# Substitutions in a minibinder against a Bacillaceae thermonuclease family protein

The target is a thermonuclease family protein from Bacillaceae.

Target sequence: MYVNMYVSNGERVTVNVTRVIDGDTFVADVSFNVLGNVFVLKEQHFRMEGINAPERKGETKELGEASRAFLESVIGGKSVEVVVPSKEKYGRWLATVYLGDLDVNGYMVQQGYAVFREY

Starting minibinder: MFEEILLRVFAEEGWSGRAEEAEEENVRRFRFRKGNYDIIIELNPAVFEKKNKEELRAYFRAMLKEIQKVLQ

All structures and outcomes here are computed, and none has been measured in an experiment.

## D38W + L43N + A62E

This design is predicted to diminish binding sharply. Binder D38, on strand 3, originally makes a backbone hydrogen bond with target K42, while L43 rests against target N37 and A62 grazes target L35. The variant cannot be placed reliably on the target. Losing an acid beside a lysine may contribute, but the three changes cannot be separated.

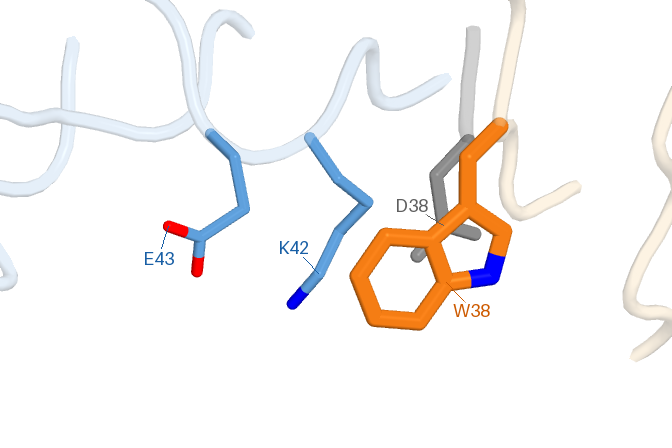
D38W near target K42 and E43, with the old side chain gray, the new one orange and target residues blue. These views use one predicted model apiece and draw its polar contacts as dashes; the text counts only contacts that most of the models share.

## M1S + V70I

The calculation favors this pair. On binder helix 2, V70 contacts target F32 and F39, and the larger isoleucine also reaches target Y6. Binder residue 1 has no lasting contact either way, so fuller hydrophobic packing at 70 is the likelier explanation. Both substitutions enter the baseline, the best design so far.

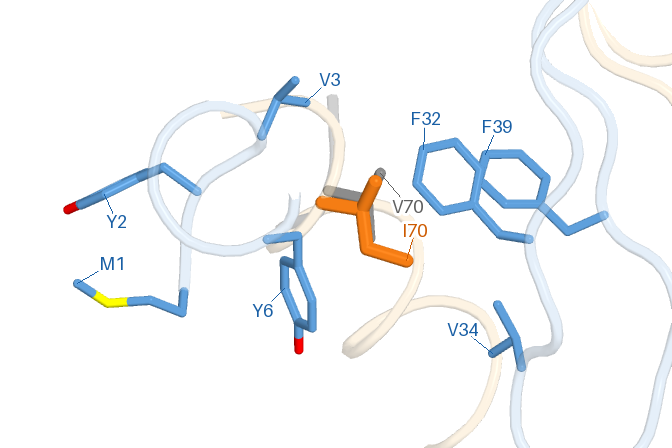
V70I with target Y6, F32, V34 and F39.

## R8E + I40R + I70A

The modelled interface deteriorates. Binder R40 keeps its backbone bond to target V40 but puts a positive charge near target K42, which isoleucine had packed against. Alanine at 70 gives up all three aromatic partners and touches target Y2 instead. Either change could hurt, despite a new contact between binder R31 and target K42. Binder position 8 stays off the interface.

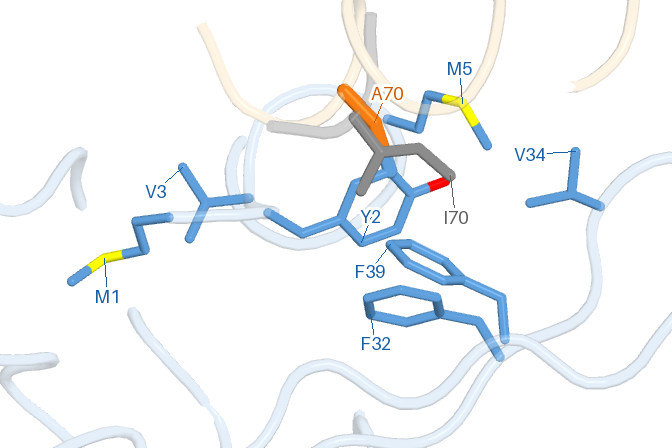
I70A with target Y2, F32, V34 and F39.

## I40V + E42F + K65P

These substitutions are expected to enhance affinity, and all three join the baseline. Binder V40 keeps its backbone bond to target V40 and its contact with target K42, though it no longer packs against the valine. Binder F42 bonds to and leans on target V38 just as glutamate did, and a ring plausibly suits that greasy neighbor better.

Binder P65 makes no steady contact, and proline usually strains a helix. Nearby, binder M63 gains target F39, while I67 loses target V34 and I70 loses target Y6 and F39. The contacts alone do not account for the gain.

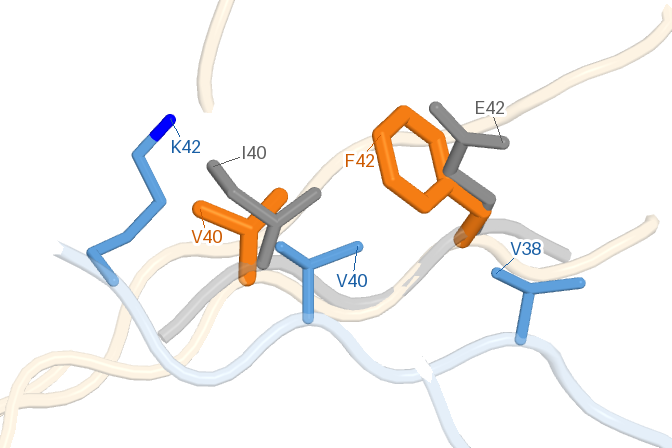
I40V and E42F with target V38, V40 and K42.

## L43F + M63F

This pair is predicted to be deleterious. Binder residue 43 still meets target N37. At 63, methionine lies against target V34 and F39, whereas phenylalanine meets V34, L35 and N37, and binder Y59 loses its packing with target L35. The two added rings may crowd this end of the interface.

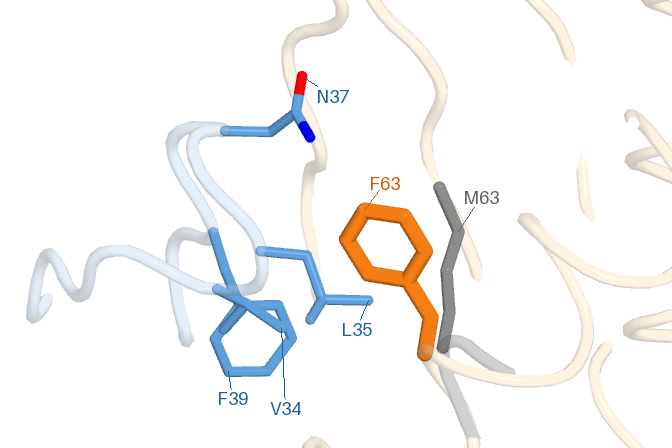
M63F with target V34, L35, N37 and F39.

## F48W + L71F

The calculation strongly disfavors this design. The contacts offer little explanation: binder loop residue 48 still only brushes target N37, and residue 71 still sits against target L41. Both side chains grow, so a poorer fit at either site is possible.

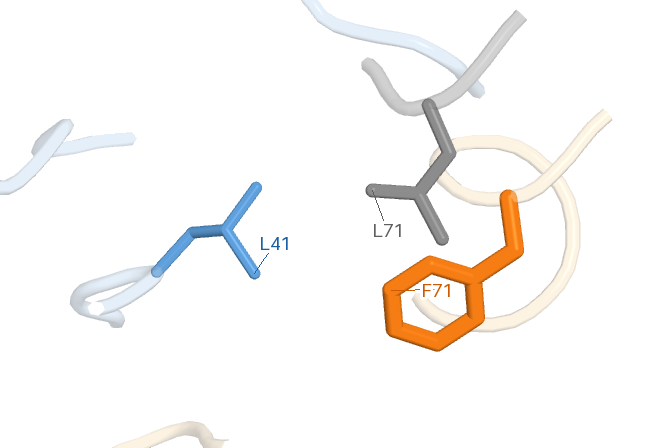
L71F beside target L41.

## F42M + I70S

Affinity is expected to fall. Binder M42 retains the backbone bond and packing with target V38, and S70 still touches target F32. The partners are the same, but a flexible chain replaces a ring and a small polar group replaces isoleucine, which probably leaves less nonpolar surface buried.

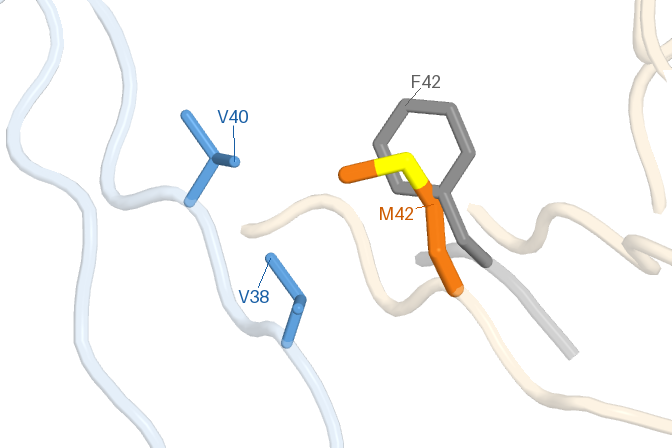
F42M with target V38 and V40.

## F42Y + E66L

The predicted effect is neutral, so the baseline stays. Tyrosine preserves the ring at binder 42 and both its interactions with target V38. On helix 2, leucine keeps glutamate's contact with target V34 and adds L35, without any net benefit to the pair.

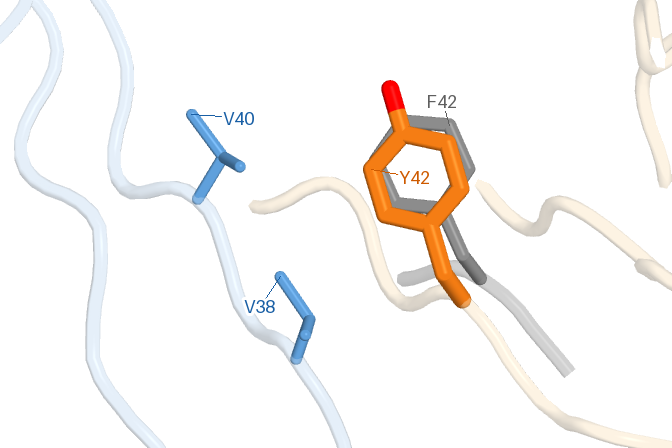
F42Y with target V38 and V40.

## I39V + F42L + M63R

This combination is predicted to be severely deleterious. In the baseline, binder I39 contacts target F39 and L41, F42 contacts target V38, and M63 contacts target V34 and F39. No dependable complex emerges for the variant. A charged arginine facing that hydrophobic patch is a reasonable suspect, though two strand residues change with it.

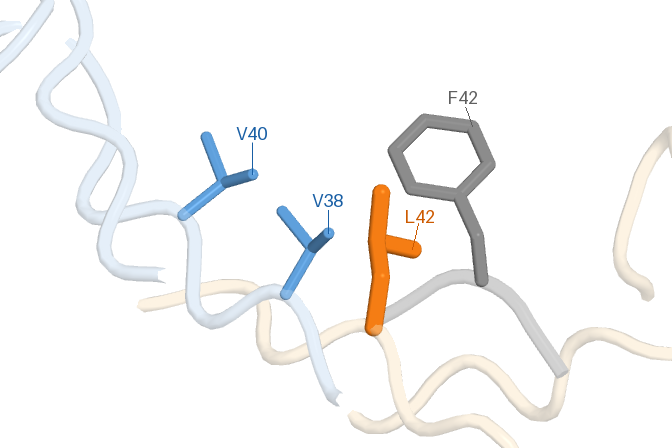
F42L with target V38 and V40.

## I39A + I70L

Predicted binding is essentially unchanged, and neither substitution is kept. Alanine at binder 39 holds target F39 but loses L41, while leucine at 70 adds target F39 to its contact with F32. Binder M63 trades target F39 for L35, and I67 picks up target V34 as E66 releases it. The helix may be compensating for the smaller strand residue.

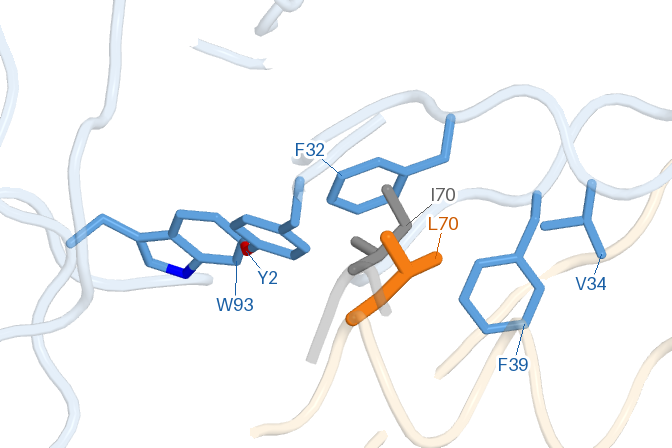
I70L with target F32, V34, F39 and W93.

## Y37V + L43I

The calculation rates this pair about level with the baseline, which stands. Binder residue 37 only skims target L41 as either tyrosine or valine, and I43 meets target N37 as leucine did. Both new residues are branched at the beta carbon, a shape that strands generally accommodate well.

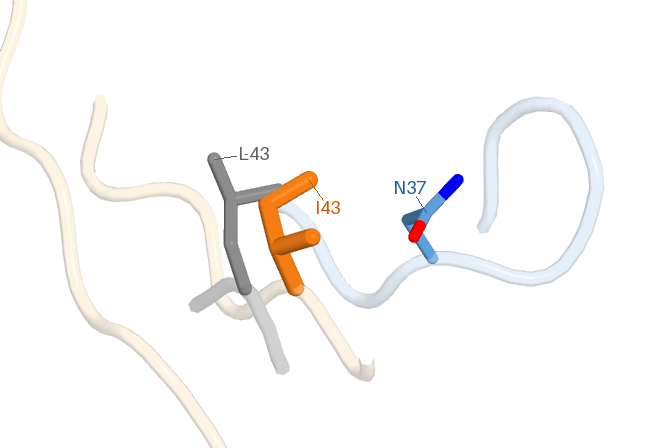
L43I beside target N37.

## I41M + I67V

These substitutions are predicted to be neutral and are not carried forward. Binder 41 on the strand and 67 on the helix both touch target F39 before and after. That ring seems to tolerate modest reshaping of its neighbors when they remain hydrophobic.

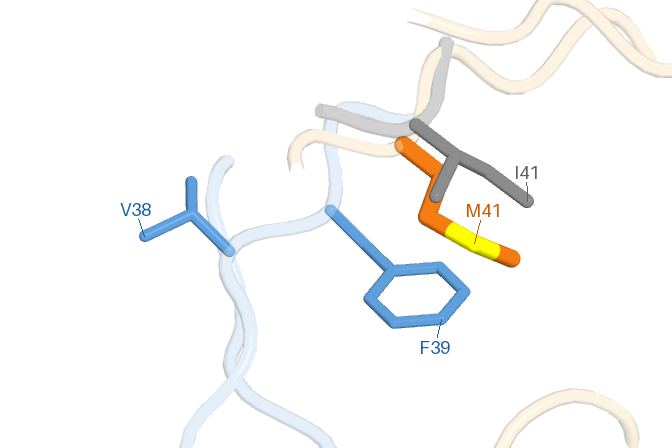
I41M with target V38 and F39.

## F42E + E49D + I70V

The modelled interface deteriorates badly. Back as glutamate, binder 42 loses its backbone bond to target V38 and hardly reaches that residue. V70 still touches target F32, loop residue 49 stays clear, and binder L71 gains a backbone hydrogen bond to target K87. Weaker strand pairing may explain the drop, although glutamate did support that bond in the starting design.

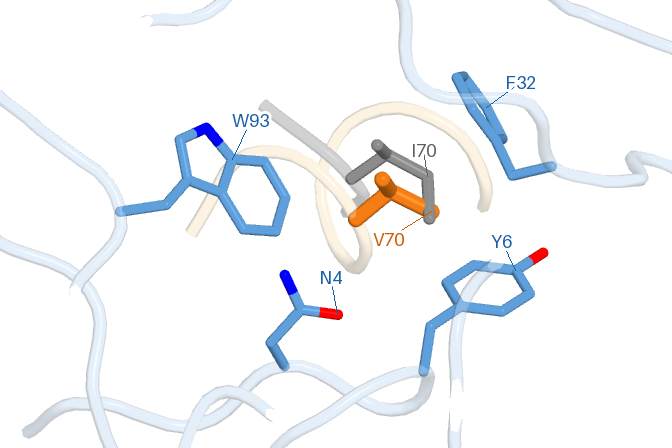
I70V with target Y6, F32 and W93.

## D38P + I70A

This pair is expected to reduce affinity. Binder P38 retains the backbone bond and contact with target K42, and A70 still meets target F32. However, proline removes a negative charge and a backbone NH from the strand, and alanine offers the aromatic ring little surface. Either could be responsible.

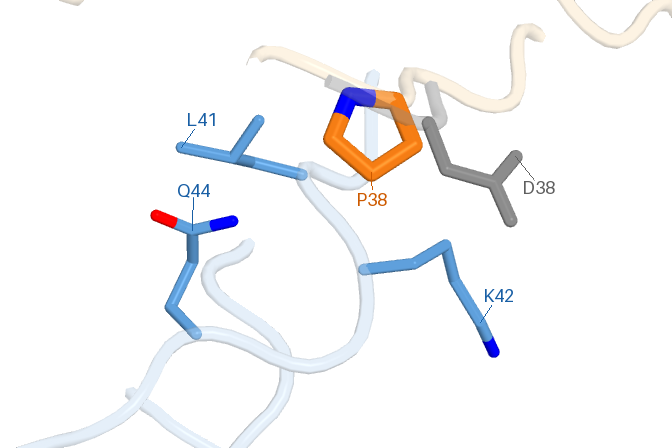
D38P with target L41, K42 and Q44.

## D38E + V47K

This design is predicted to boost binding and becomes the baseline. Binder E38 preserves the backbone bond and packing with target K42, along with the complementary charge. In the binder loop, V47 had no steady partner, but lysine hydrogen-bonds to target N37 and the backbone of G36. These added bonds are a plausible source of the gain, though K47 is not tested alone.

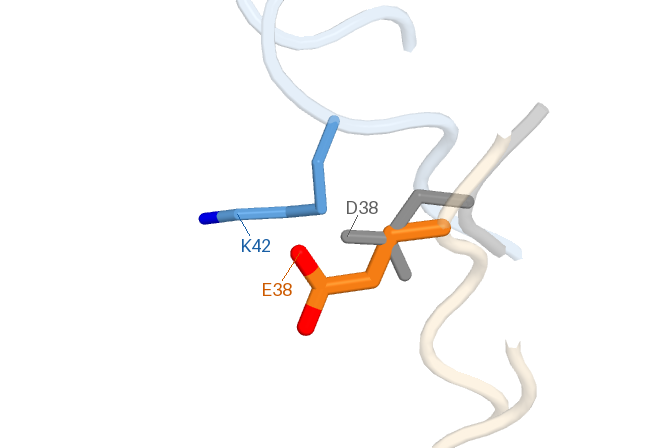
D38E beside target K42.

## I39K + M63L

The calculation heavily disfavors these substitutions. Binder I39 had been against target L41 and M63 against target V34 and F39, and the variant has no trustworthy binding arrangement. Since alanine at 39 was tolerated alongside I70L, burying a charge there seems a likelier problem than losing isoleucine. Leucine at 63 may also contribute.

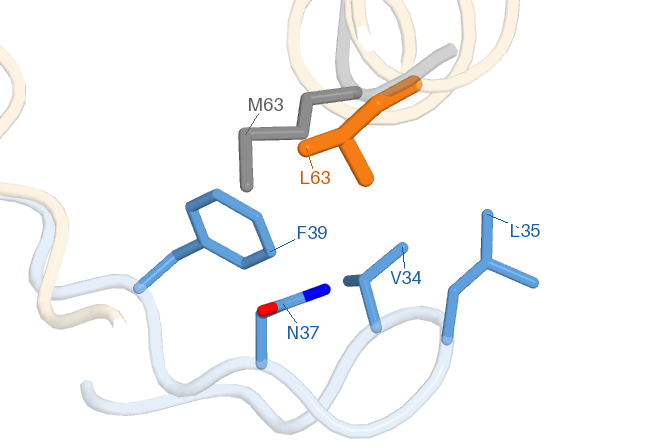
M63L with target V34, L35, N37 and F39.

## E38F + I39F

A large loss of affinity is expected. Binder F38 keeps the backbone bond and contact with target K42, and the phenylalanine at binder 39 touches target F39 as well as L41. Binder F42 also gains target V40, and M63 gains target L35. Extra contacts need not mean a better fit: the acid beside the lysine is gone, and the rings may be too bulky.

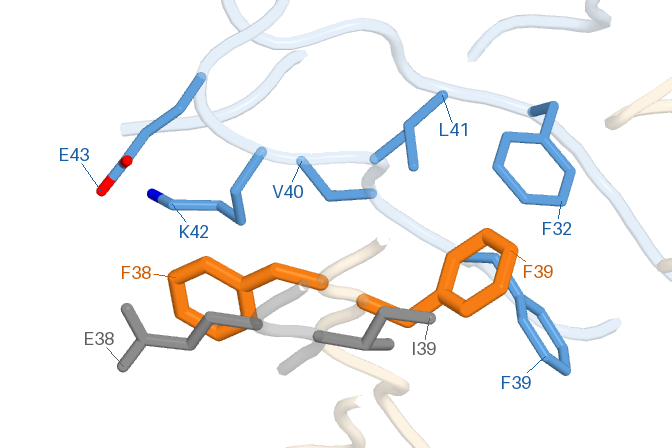
E38F and I39F with target F39, V40, L41 and K42.

## Y59F + L71G

This pair is predicted to diminish binding greatly. Without its hydroxyl, binder 59 still lies against target L35 but loses hydrogen bonds to that residue's backbone and to target N37. Binder K47 loses its bond to N37 too. Glycine at 71 gives up the contact with target L41, so both ends of the interface suffer.

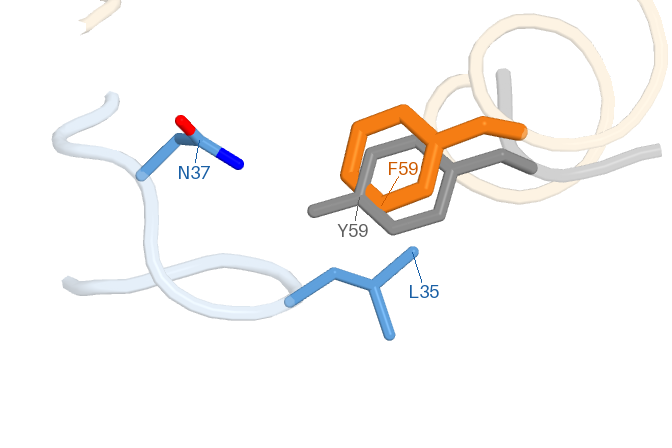
Y59F with target L35 and N37.

## L43Y + I70L + L71Q

The calculation ranks this design far below the baseline. Binder L43, I70 and L71 had contacted target N37, F32 and L41, respectively, and the variant's placement is too uncertain to assign new contacts. Leucine at 70 was tolerated alongside I39A, which casts more suspicion on the bulky Y43 or the polar Q71.

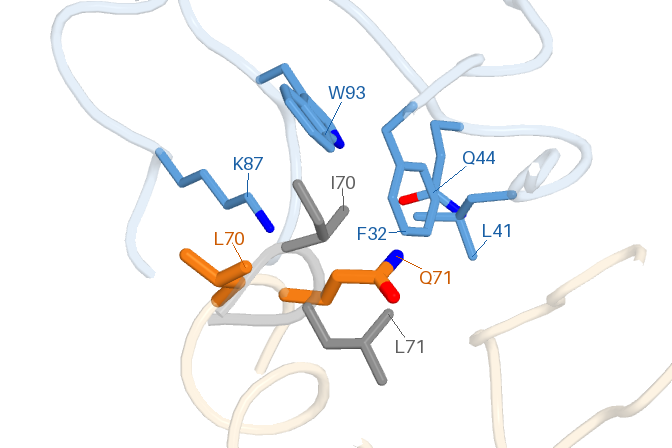
I70L and L71Q overlaid on the earlier design's pose, with target F32, L41, Q44, K87 and W93.

## The resulting design and what the target wants

The best design carries M1S + D38E + I40V + E42F + V47K + K65P + V70I. Its interface is modelled with confidence, and it is predicted to bind far better than the starting design.

Final sequence: SFEEILLRVFAEEGWSGRAEEAEEENVRRFRFRKGNYEIVIFLNPAKFEKKNKEELRAYFRAMLPEIQKILQ

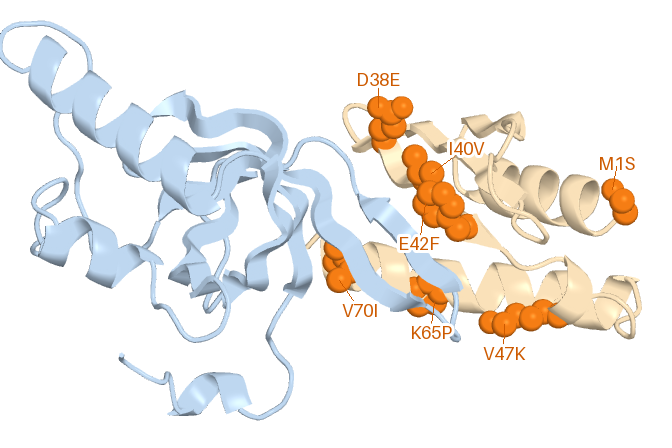
The final complex, with the target pale blue, the binder pale orange and side chains that differ from the start as orange spheres.

The predictions favor a binder strand whose positions 38, 40 and 42 pair through the backbone with target K42, V40 and V38. They favor an acid at 38, a modest nonpolar residue at 40, and phenylalanine or tyrosine at 42.

Target F32, V34, F39 and L41 form a hydrophobic surface that appears best served by nonpolar side chains at binder 39, 41, 63, 67, 70 and 71. There is some latitude at 39, 41 and 67, and isoleucine or leucine fits at 70. Every design that replaces M63 or L71 fares worse, although always with other changes present.

At the target's L35–N37 turn, the predictions favor hydrogen-bonding side chains from binder Y59 and K47, with leucine or isoleucine at 43. The features to avoid, each inferred from combined substitutions, are positive charge at binder 39, 40 or 63, aromatic rings at 38, 39, 43, 63 or 71, and alanine or serine at 70.